User: An exposed phenylalanine sits in a loop at this site on the target, arsenate reductase from a Flavobacteriales bacterium.

Target sequence: MKIYHNPRCSKSRNTLSALQQKSNNIEVIFYLKTSFKKNEILDILKKLNKNPFELIRKQEKIWKEKYQKRNITDQNEIIRILIKHPILIERPILIGEKFGVIGRDIESIEQFFHQEGI

Starting minibinder, 77 residues: NYLFLFEIEDDGKVYAGAARVDKDANIKSLMLFKDPRQRVNTKYMLDFLAKGKNYKLSKKLEEEIKKEAKEFLKEEQ

Folding the sequences together gives this model.
Amino acid sequence: MKIYHNPRCSKSRNTLSALQQKSNNIEVIFYLKTSFKKNEILDILKKLNKNPFELIRKQEKIWKEKYQKRNITDQNEIIRILIKHPILIERPILIGEKFGVIGRDIESIEQFFHQEGI
Amino acid sequence: NYLFLFEIEDDGKVYAGAARVDKDANIKSLMLFKDPRQRVNTKYMLDFLAKGKNYKLSKKLEEEIKKEAKEFLKEEQ
Repeated sequence: MKIYHNPRCSKSRNTLSALQQKSNNIEVIFYLKTSFKKNEILDILKKLNKNPFELIRKQEKIWKEKYQKRNITDQNEIIRILIKHPILIERPILIGEKFGVIGRDIESIEQFFHQEGI
Repeated sequence: NYLFLFEIEDDGKVYAGAARVDKDANIKSLMLFKDPRQRVNTKYMLDFLAKGKNYKLSKKLEEEIKKEAKEFLKEEQ
């Protein structure tokens, strides 16, 4: 299993701690420093069952200043923006073999455990 | 002991790594990632830290890591 982790984010740290109670074999990705490939984001979106707009942290200054008023509707353009500005990606993201969640609360984390059989 | 992952910026340089800390945020062992962009497995981190080998950091950086570890430990409570 994988976690797209921000070590400066309390929710990301809490979620990693919860995963460690279930497994000692977790791939940790410091996604703010890692260049995403398009195929990686597409796999994430498929496992989350979400479109790219649902990953956007709209409270971020860069979104409000550069992108919000452009009314972008093209999903590929959103994916390019998320690759260029990974701070815009909601965190943490948990990815298993077939399923994923945005693990920001205990209910989502427990759903991930149930769906992945752990 | 606790596995604490950190990312710290000092004078434009990014230091990323993992530490084994006790309940008082004392660093028992420490590792730095060669590249903060790398993907790291928790089993690898735990195995490395259990060997007791440490990368030496400046006192300033160690104090910053301890400060961040204290915040992390409050969240674990």

How does the binder sit there?

Reply: Its strands and a loop meet target Phe30, the loop and first helix follow target Asn24 through Ile29, and its second helix lies against target Arg13 and Ser17. All structures and outcomes here are computed predictions, and none is a measurement. Each mutant is compared with the parent, the best design so far.

User: What does Glu7His + Ile8Val + Phe72Leu do? On the first strand, Glu7 touches target Lys33 and makes a backbone hydrogen bond with Arg8, which Ile8 grazes. Phe72, on the second helix, rests against target Arg13.

Reply: The mutant ranks far lower, with no reliable placement on the target. Removing an acid near two basic residues may hurt, though the three edits cannot be separated.

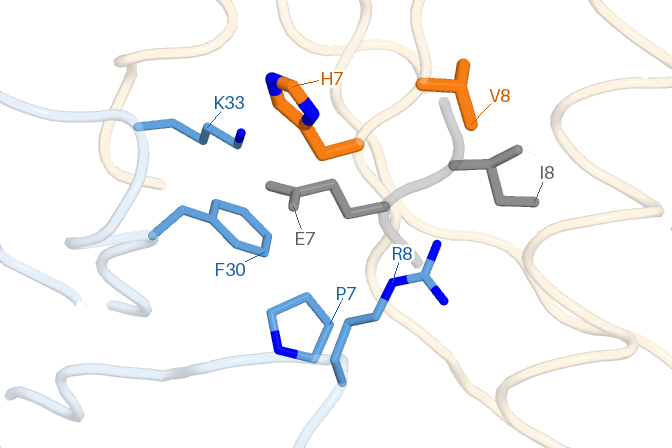
Glu7His and Ile8Val near target Pro7, Arg8, Phe30 and Lys33, with old side chains gray, new ones orange and target residues blue. Throughout, dashed lines are the polar contacts of just the one model drawn; only those that persist from model to model count as bonds in the text.

User: And Arg39Lys + Thr42Asn + Glu68Lys? Loop residue Arg39 forms salt bridges with target Glu27 and Glu40. Thr42, on the first helix, hydrogen-bonds to the backbone of target Asn24 and Ile26. Glu68, on the second, brushes target Arg8.

Reply: Predicted affinity decreases sharply, and the docking becomes uncertain. Lysine keeps the charge but lacks arginine's forked tip, while asparagine may miss threonine's bonds. The charge reversal could also contribute.

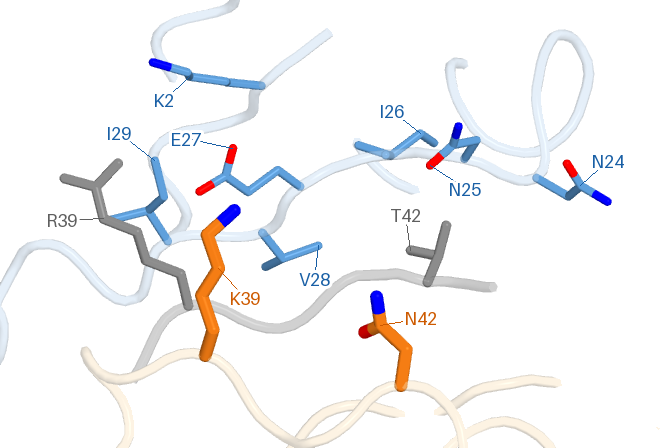
Thr42Asn and Arg39Lys, overlaid on the parent's pose, near target Asn24 through Ile29.

User: How about Glu75Tyr? Glu75, on the second helix, touches target Ser10 and forms a salt bridge with Arg13.

Reply: It underperforms badly in silico and has no dependable pose. Tyrosine cannot form that salt bridge, which this particular parent may rely on.

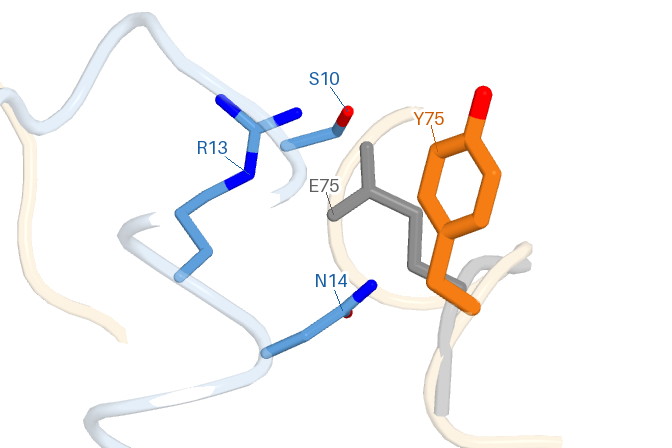
Glu75Tyr, overlaid on the parent's pose, near target Ser10, Arg13 and Asn14.

User: Gln38, in the loop, only grazes target Val28. What happens with Gln38Thr?

Reply: The ranking holds about steady, so the parent stays. Thr38 pairs its backbone with target Phe30 and touches Thr34, and binder Glu7 gains a salt bridge with target Arg8. Lost packing on target Phe30 and Lys33 may offset that.

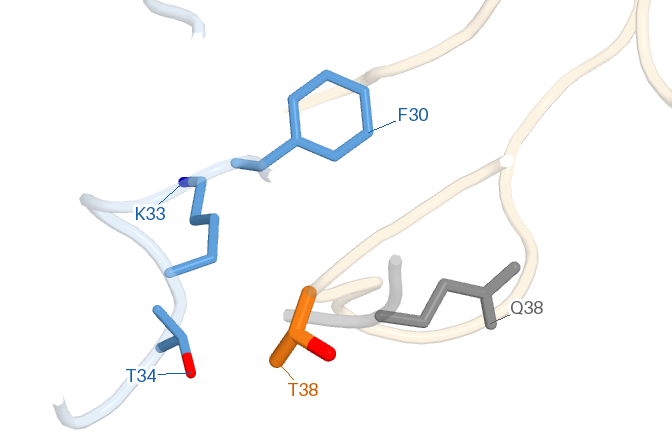
Gln38Thr near target Phe30, Lys33 and Thr34.

User: What about Phe33Val + Thr42Ser? Loop residue Phe33 lies against target Phe30, and Thr42 both bonds to and presses on target Ile26.

Reply: That is a large predicted loss, with no settled binding mode. Both side chains shrink: valine may fall short of the target's ring, and serine keeps the hydroxyl but drops the methyl group. Either could matter.

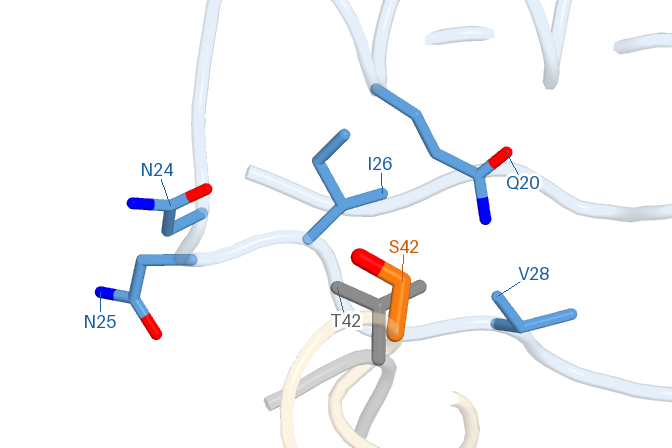
Thr42Ser near target Asn24, Asn25, Ile26 and Val28.

User: Ile8 hardly reaches target Arg8, and loop residue Asn41 hydrogen-bonds to target Asn25. How does Ile8Leu + Asn41Met fare?

Reply: The modelled interaction gets much weaker, and the binder cannot be placed reliably. Methionine lacks the amide for that bond, a plausible cause, though Ile8Leu might disturb the strand.

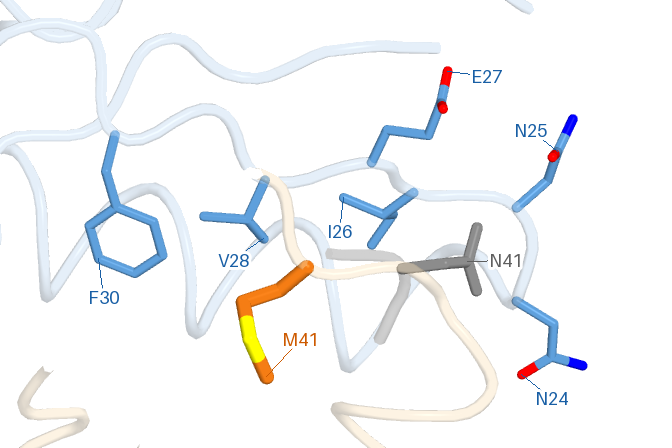
Asn41Met near target Asn24, Asn25, Ile26 and Glu27.

User: And Gln38Arg, replacing the glutamine that skims target Val28?

Reply: Predicted affinity is essentially unchanged. Arg38 merely skims target Phe30, while binder Glu7 and Ala16 lose some packing. This side chain seems peripheral, and the parent stays.

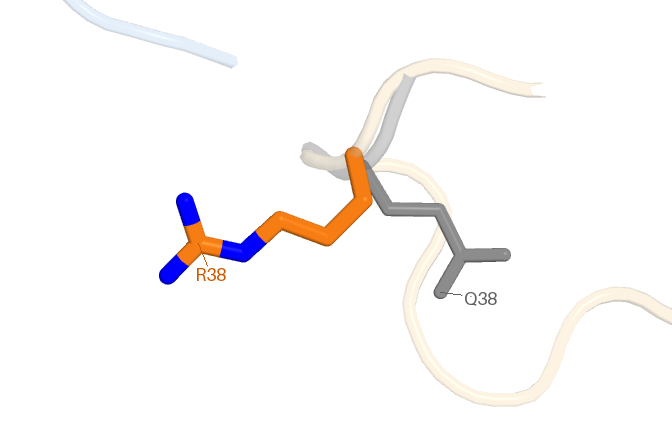
Gln38Arg, with no target residue near enough to draw.

User: Loop residue Arg37 touches target Lys33 and makes a backbone hydrogen bond with Thr34. What does Arg37Trp do?

Reply: It ranks about level and is not kept. The indole covers target Phe30 and Lys33, and a few contacts appear elsewhere. The Thr34 bond goes, as does binder Ala16's contact with target Phe30, so the changes may cancel.

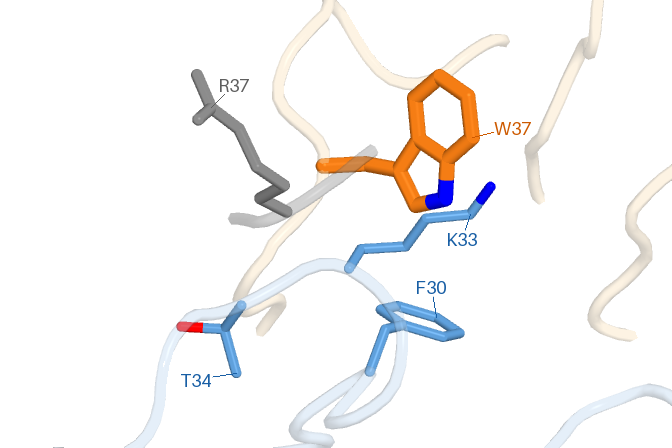
Arg37Trp near target Phe30, Lys33 and Thr34.

User: Ala16, on the second strand, touches target Phe30. How about Ala16Ile?

Reply: This mutant outperforms the parent in silico and replaces it. Ile16 reaches both Phe30 and Lys33 on the target. A branched hydrocarbon suits a strand and probably fills space between the ring and the lysine's greasy stem. Binder Glu7 also gains a salt bridge with target Arg8, and binder Pro36 meets target Lys33.

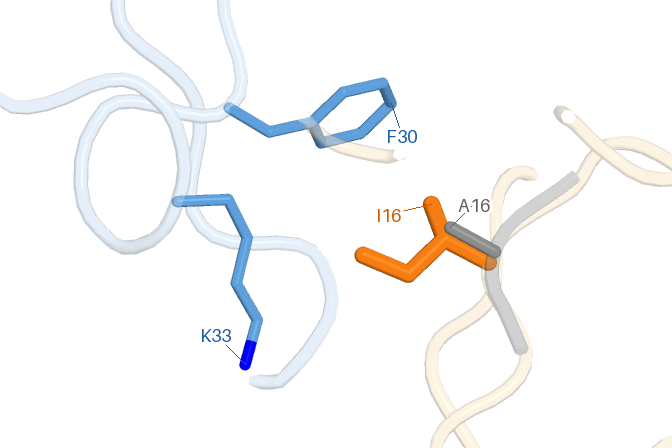
Ala16Ile near target Phe30 and Lys33.

User: What of Phe4Asp + Leu5Thr + Lys43Leu? On the first strand, Phe4 grazes target Arg13, and Leu5 nestles against target Leu16, Val28 and Phe30. Lys43, on the first helix, pairs its backbone with target Asn24.

Reply: It ranks far lower, without a trustworthy pose. Threonine is small and polar for that hydrophobic patch, and aspartate favors strands poorly, so either packing or folding might suffer.

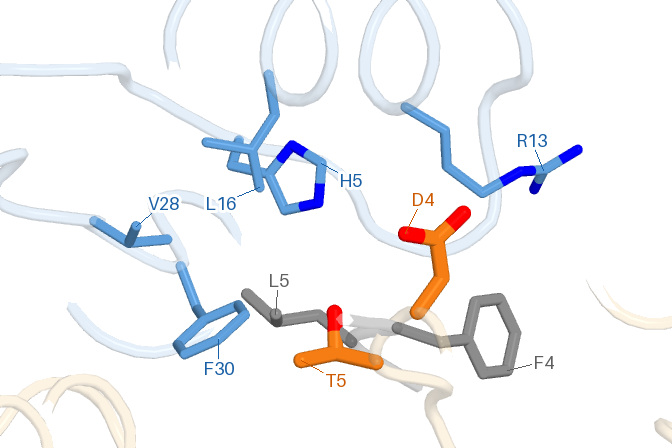
Leu5Thr and Phe4Asp, overlaid on the parent's pose, near target Arg13, Leu16, Val28 and Phe30.

User: Leu46, on the first helix, just brushes target Asn24. What happens with Leu46Pro?

Reply: Predicted affinity falls steeply. Pro46 makes no lasting contact, and although a few neighbors gain some, binder Met45 leaves target Val28. Proline lacks a backbone NH and probably distorts the helix.

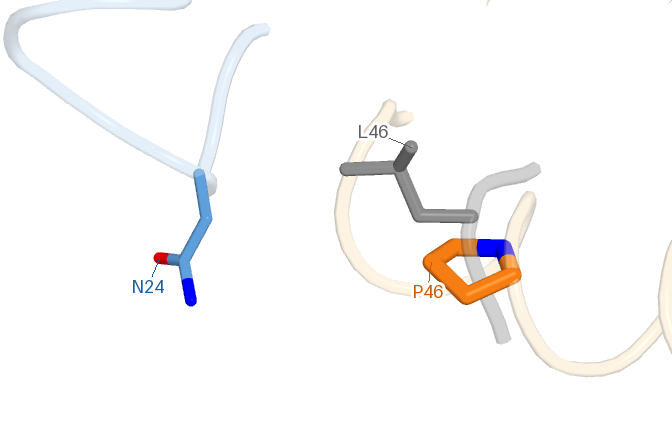
Leu46Pro near target Asn24.

User: And Glu7Ile + Asn41Val + Lys43Arg? Glu7 now forms salt bridges with target Arg8 and Lys33, Asn41 bonds to target Asn25, and Lys43 pairs its backbone with target Asn24.

Reply: The result is a heavy predicted loss. Ile7 and Val41 still touch their neighbors, but the salt bridges and hydrogen bonds from those positions vanish. Arg43 adds a bond to target Asn25, apparently too little to compensate.

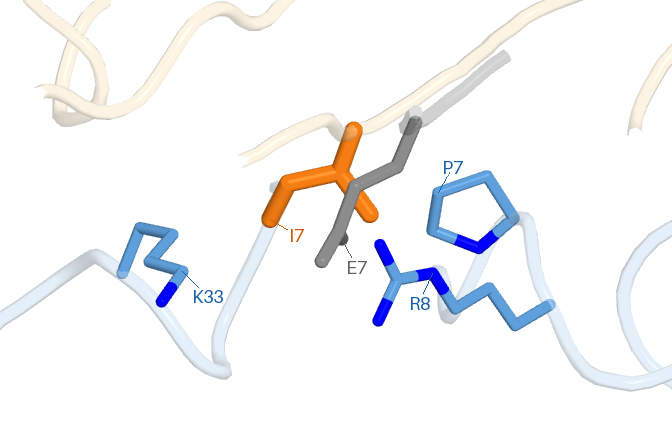
Glu7Ile near target Pro7, Arg8 and Lys33.

User: What about Glu7Asn alone, replacing the glutamate between target Arg8 and Lys33?

Reply: The modelled interaction weakens greatly, and no convincing pose emerges. Asparagine is polar but shorter and neutral, so this position probably needs glutamate's charge, its reach or both.

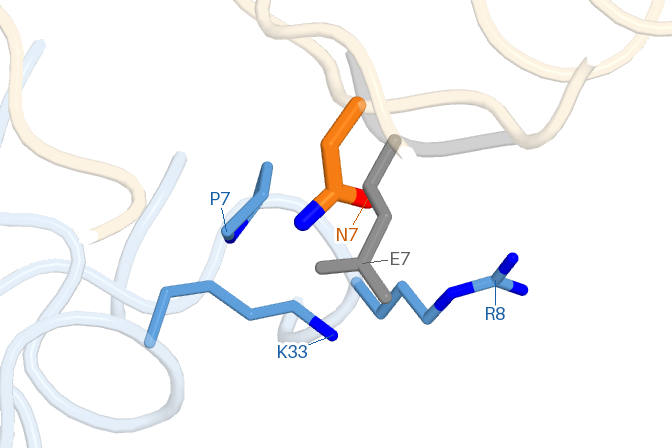
Glu7Asn, overlaid on the parent's pose, near target Pro7, Arg8 and Lys33.

User: How does Leu46Arg + Glu75Tyr do? Leu46 grazes target Asn24, while Glu75 touches target Ser10 and pairs with Arg13.

Reply: Predicted affinity increases, and both edits enter the parent. Arg46 hydrogen-bonds to target Gln20 and the Asn24 backbone, and Tyr75 lies on target Asn14. Binder Glu68 takes over the salt bridge to target Arg13, which binder Phe4 now presses against. Glu75Tyr fared poorly alone in the starting design, so its effect seems to depend on context, perhaps on added support from Arg46 or Ile16.

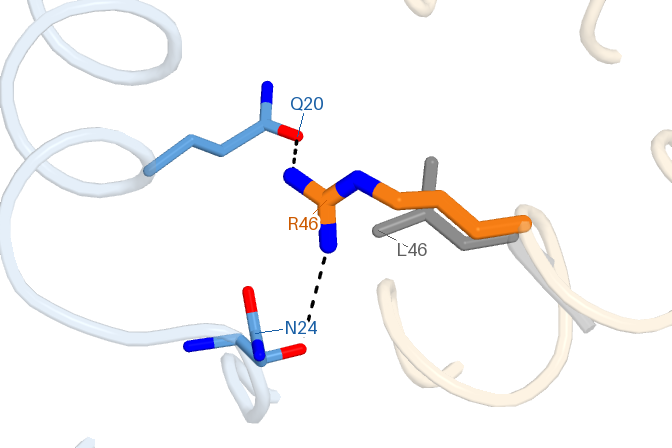
Leu46Arg near target Gln20 and Asn24.

User: Leu5 contacts target Leu16, Val28 and Phe30. What does Leu5Ile do?

Reply: The ranking barely moves, so the parent stays. Ile5 keeps target Val28 and Phe30 but misses Leu16, and binder Arg46 loses its packing on target Gln20. Either isomer appears to cover the patch adequately.

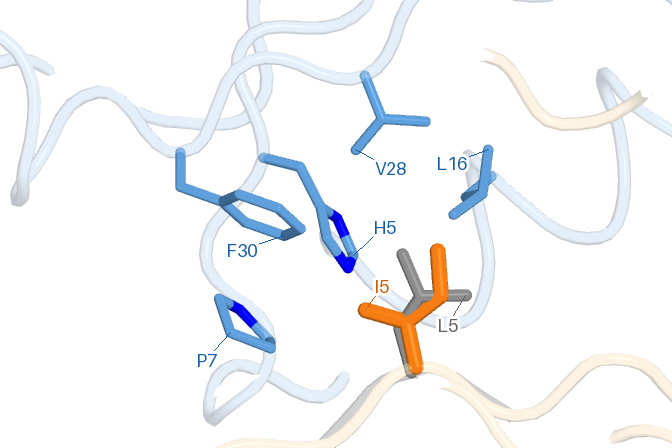
Leu5Ile near target Leu16, Val28 and Phe30.

User: And Phe4His + Arg39Ile? Phe4 rests on target Arg13. Arg39 lies across target Glu27 and Ile29, near the like-charged Lys2, with salt bridges to Glu27 and Glu40.

Reply: The mutant underperforms by a wide margin in silico. His4 scarcely reaches target Arg13, and Ile39 keeps the packing but loses both salt bridges. Relieving the repulsion from target Lys2 apparently cannot repay these combined losses.

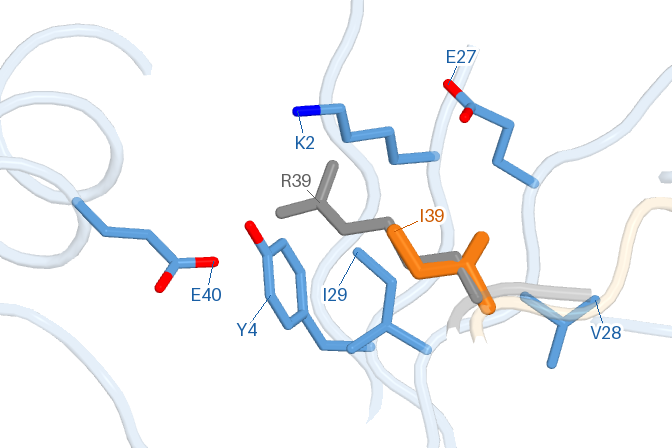
Arg39Ile near target Lys2, Glu27, Ile29 and Glu40.

User: What about Leu5Ile + Phe33Leu + Arg46Lys? Leu5 sits on target Leu16, Val28 and Phe30, Phe33 also meets that ring, and Arg46 bonds to target Gln20 and Asn24.

Reply: It ranks higher and becomes the parent. Ile5 and Leu33 both touch target Phe30, Lys46 keeps only the Gln20 bond, and binder Asn41 regains packing on target Asn25. Leu5Ile was neutral alone, which points to the other edits or the combination. The contacts do not explain the gain.

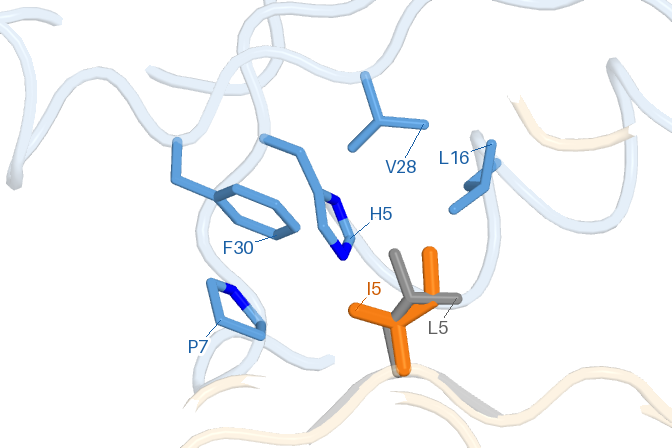
Leu5Ile near target Pro7, Leu16, Val28 and Phe30.

User: How about Lys28Leu + Glu68Leu + Phe72Val? Lys28, on the third strand, makes no lasting target contact. Glu68 pairs with target Arg13, and Phe72 touches target Arg13 and Ser17.

Reply: There is no clear predicted gain or loss, and the parent stays. Leu28 remains clear of the target, Leu68 only brushes target Arg13, and Val72 still touches it. Binder Glu71 and Glu9 form new salt bridges with target Arg13 and Arg8, respectively, perhaps making up for lost contacts.

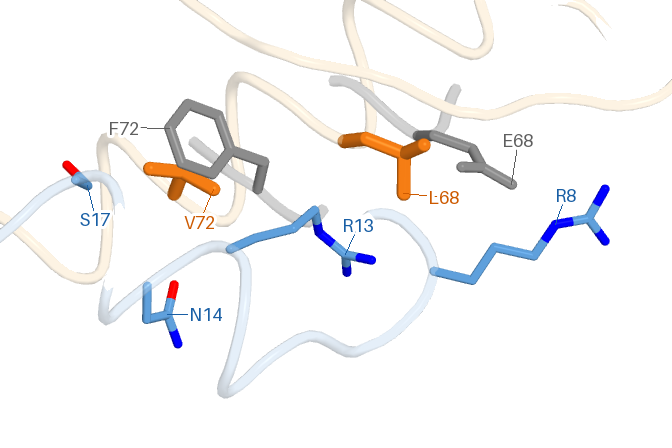
Phe72Val and Glu68Leu near target Arg8, Arg13, Asn14 and Ser17.

User: And Glu7Lys + Glu9Leu + Val40Lys? Glu7 pairs with target Arg8 and Lys33, and its strand neighbor Glu9 grazes that arginine. Loop residue Val40 bonds to the backbone of target Val28 and touches Phe30.

Reply: Predicted affinity drops sharply, leaving the pose unresolved. Lys7 would face two positive charges, and Lys40 would bring charge beside a hydrophobic patch. Either is a plausible cause.

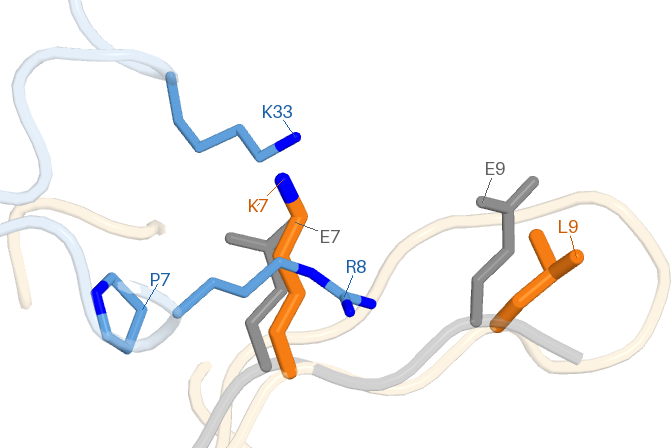
Glu7Lys and Glu9Leu, overlaid on the parent's pose, near target Pro7, Arg8 and Lys33.

User: Which design comes out best overall?

Reply: The one carrying Leu5Ile + Ala16Ile + Phe33Leu + Leu46Lys + Glu75Tyr. It ranks far higher than the start, with a confidently predicted interface.

Final sequence: NYLFIFEIEDDGKVYIGAARVDKDANIKSLMLLKDPRQRVNTKYMKDFLAKGKNYKLSKKLEEEIKKEAKEFLKYEQ

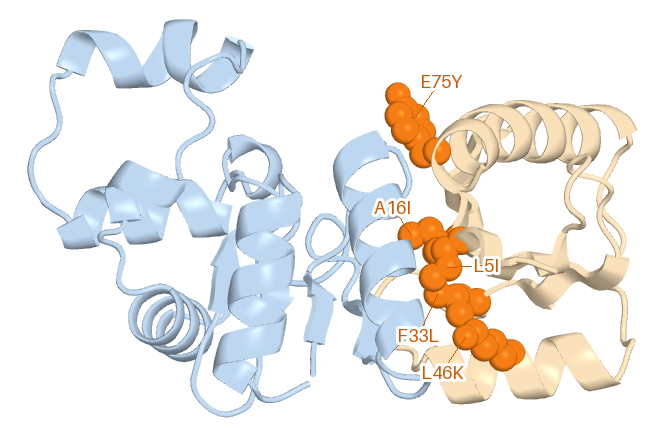
The whole final complex, with the target pale blue, the binder pale orange and side chains that differ from the start as orange spheres.

User: What does this target want from a binder?

Reply: The predictions favor hydrophobic side chains around target Phe30: leucine or isoleucine at binder position 5, isoleucine at 16, and leucine or phenylalanine at 33. Of these, only Ala16Ile shows a gain by itself.

Around that patch they favor complementary charges, with binder Glu7 facing target Arg8 and Lys33, and binder Arg39 facing target Glu27 and Glu40. Target Arg13 has an acidic partner in each successive parent, though the binder position supplying it can shift.

Binder Val40 through Lys43 hydrogen-bond along target Asn24 through Val28. The predictions favor keeping Asn41 and Thr42 there, although those were only edited alongside other positions. Lysine or arginine at binder position 46 reaches target Gln20. Binder positions 37 and 38 appear tolerant, while tyrosine at 75 depends on its context.

The predictions disfavor removing binder Glu7's charge or putting proline at position 46 in the first helix. On the weaker evidence of combined edits, they also disfavor trading polar bonds at 39 and 41 for plain packing, or placing polar side chains at 5 and 40 against the target's hydrophobic patch.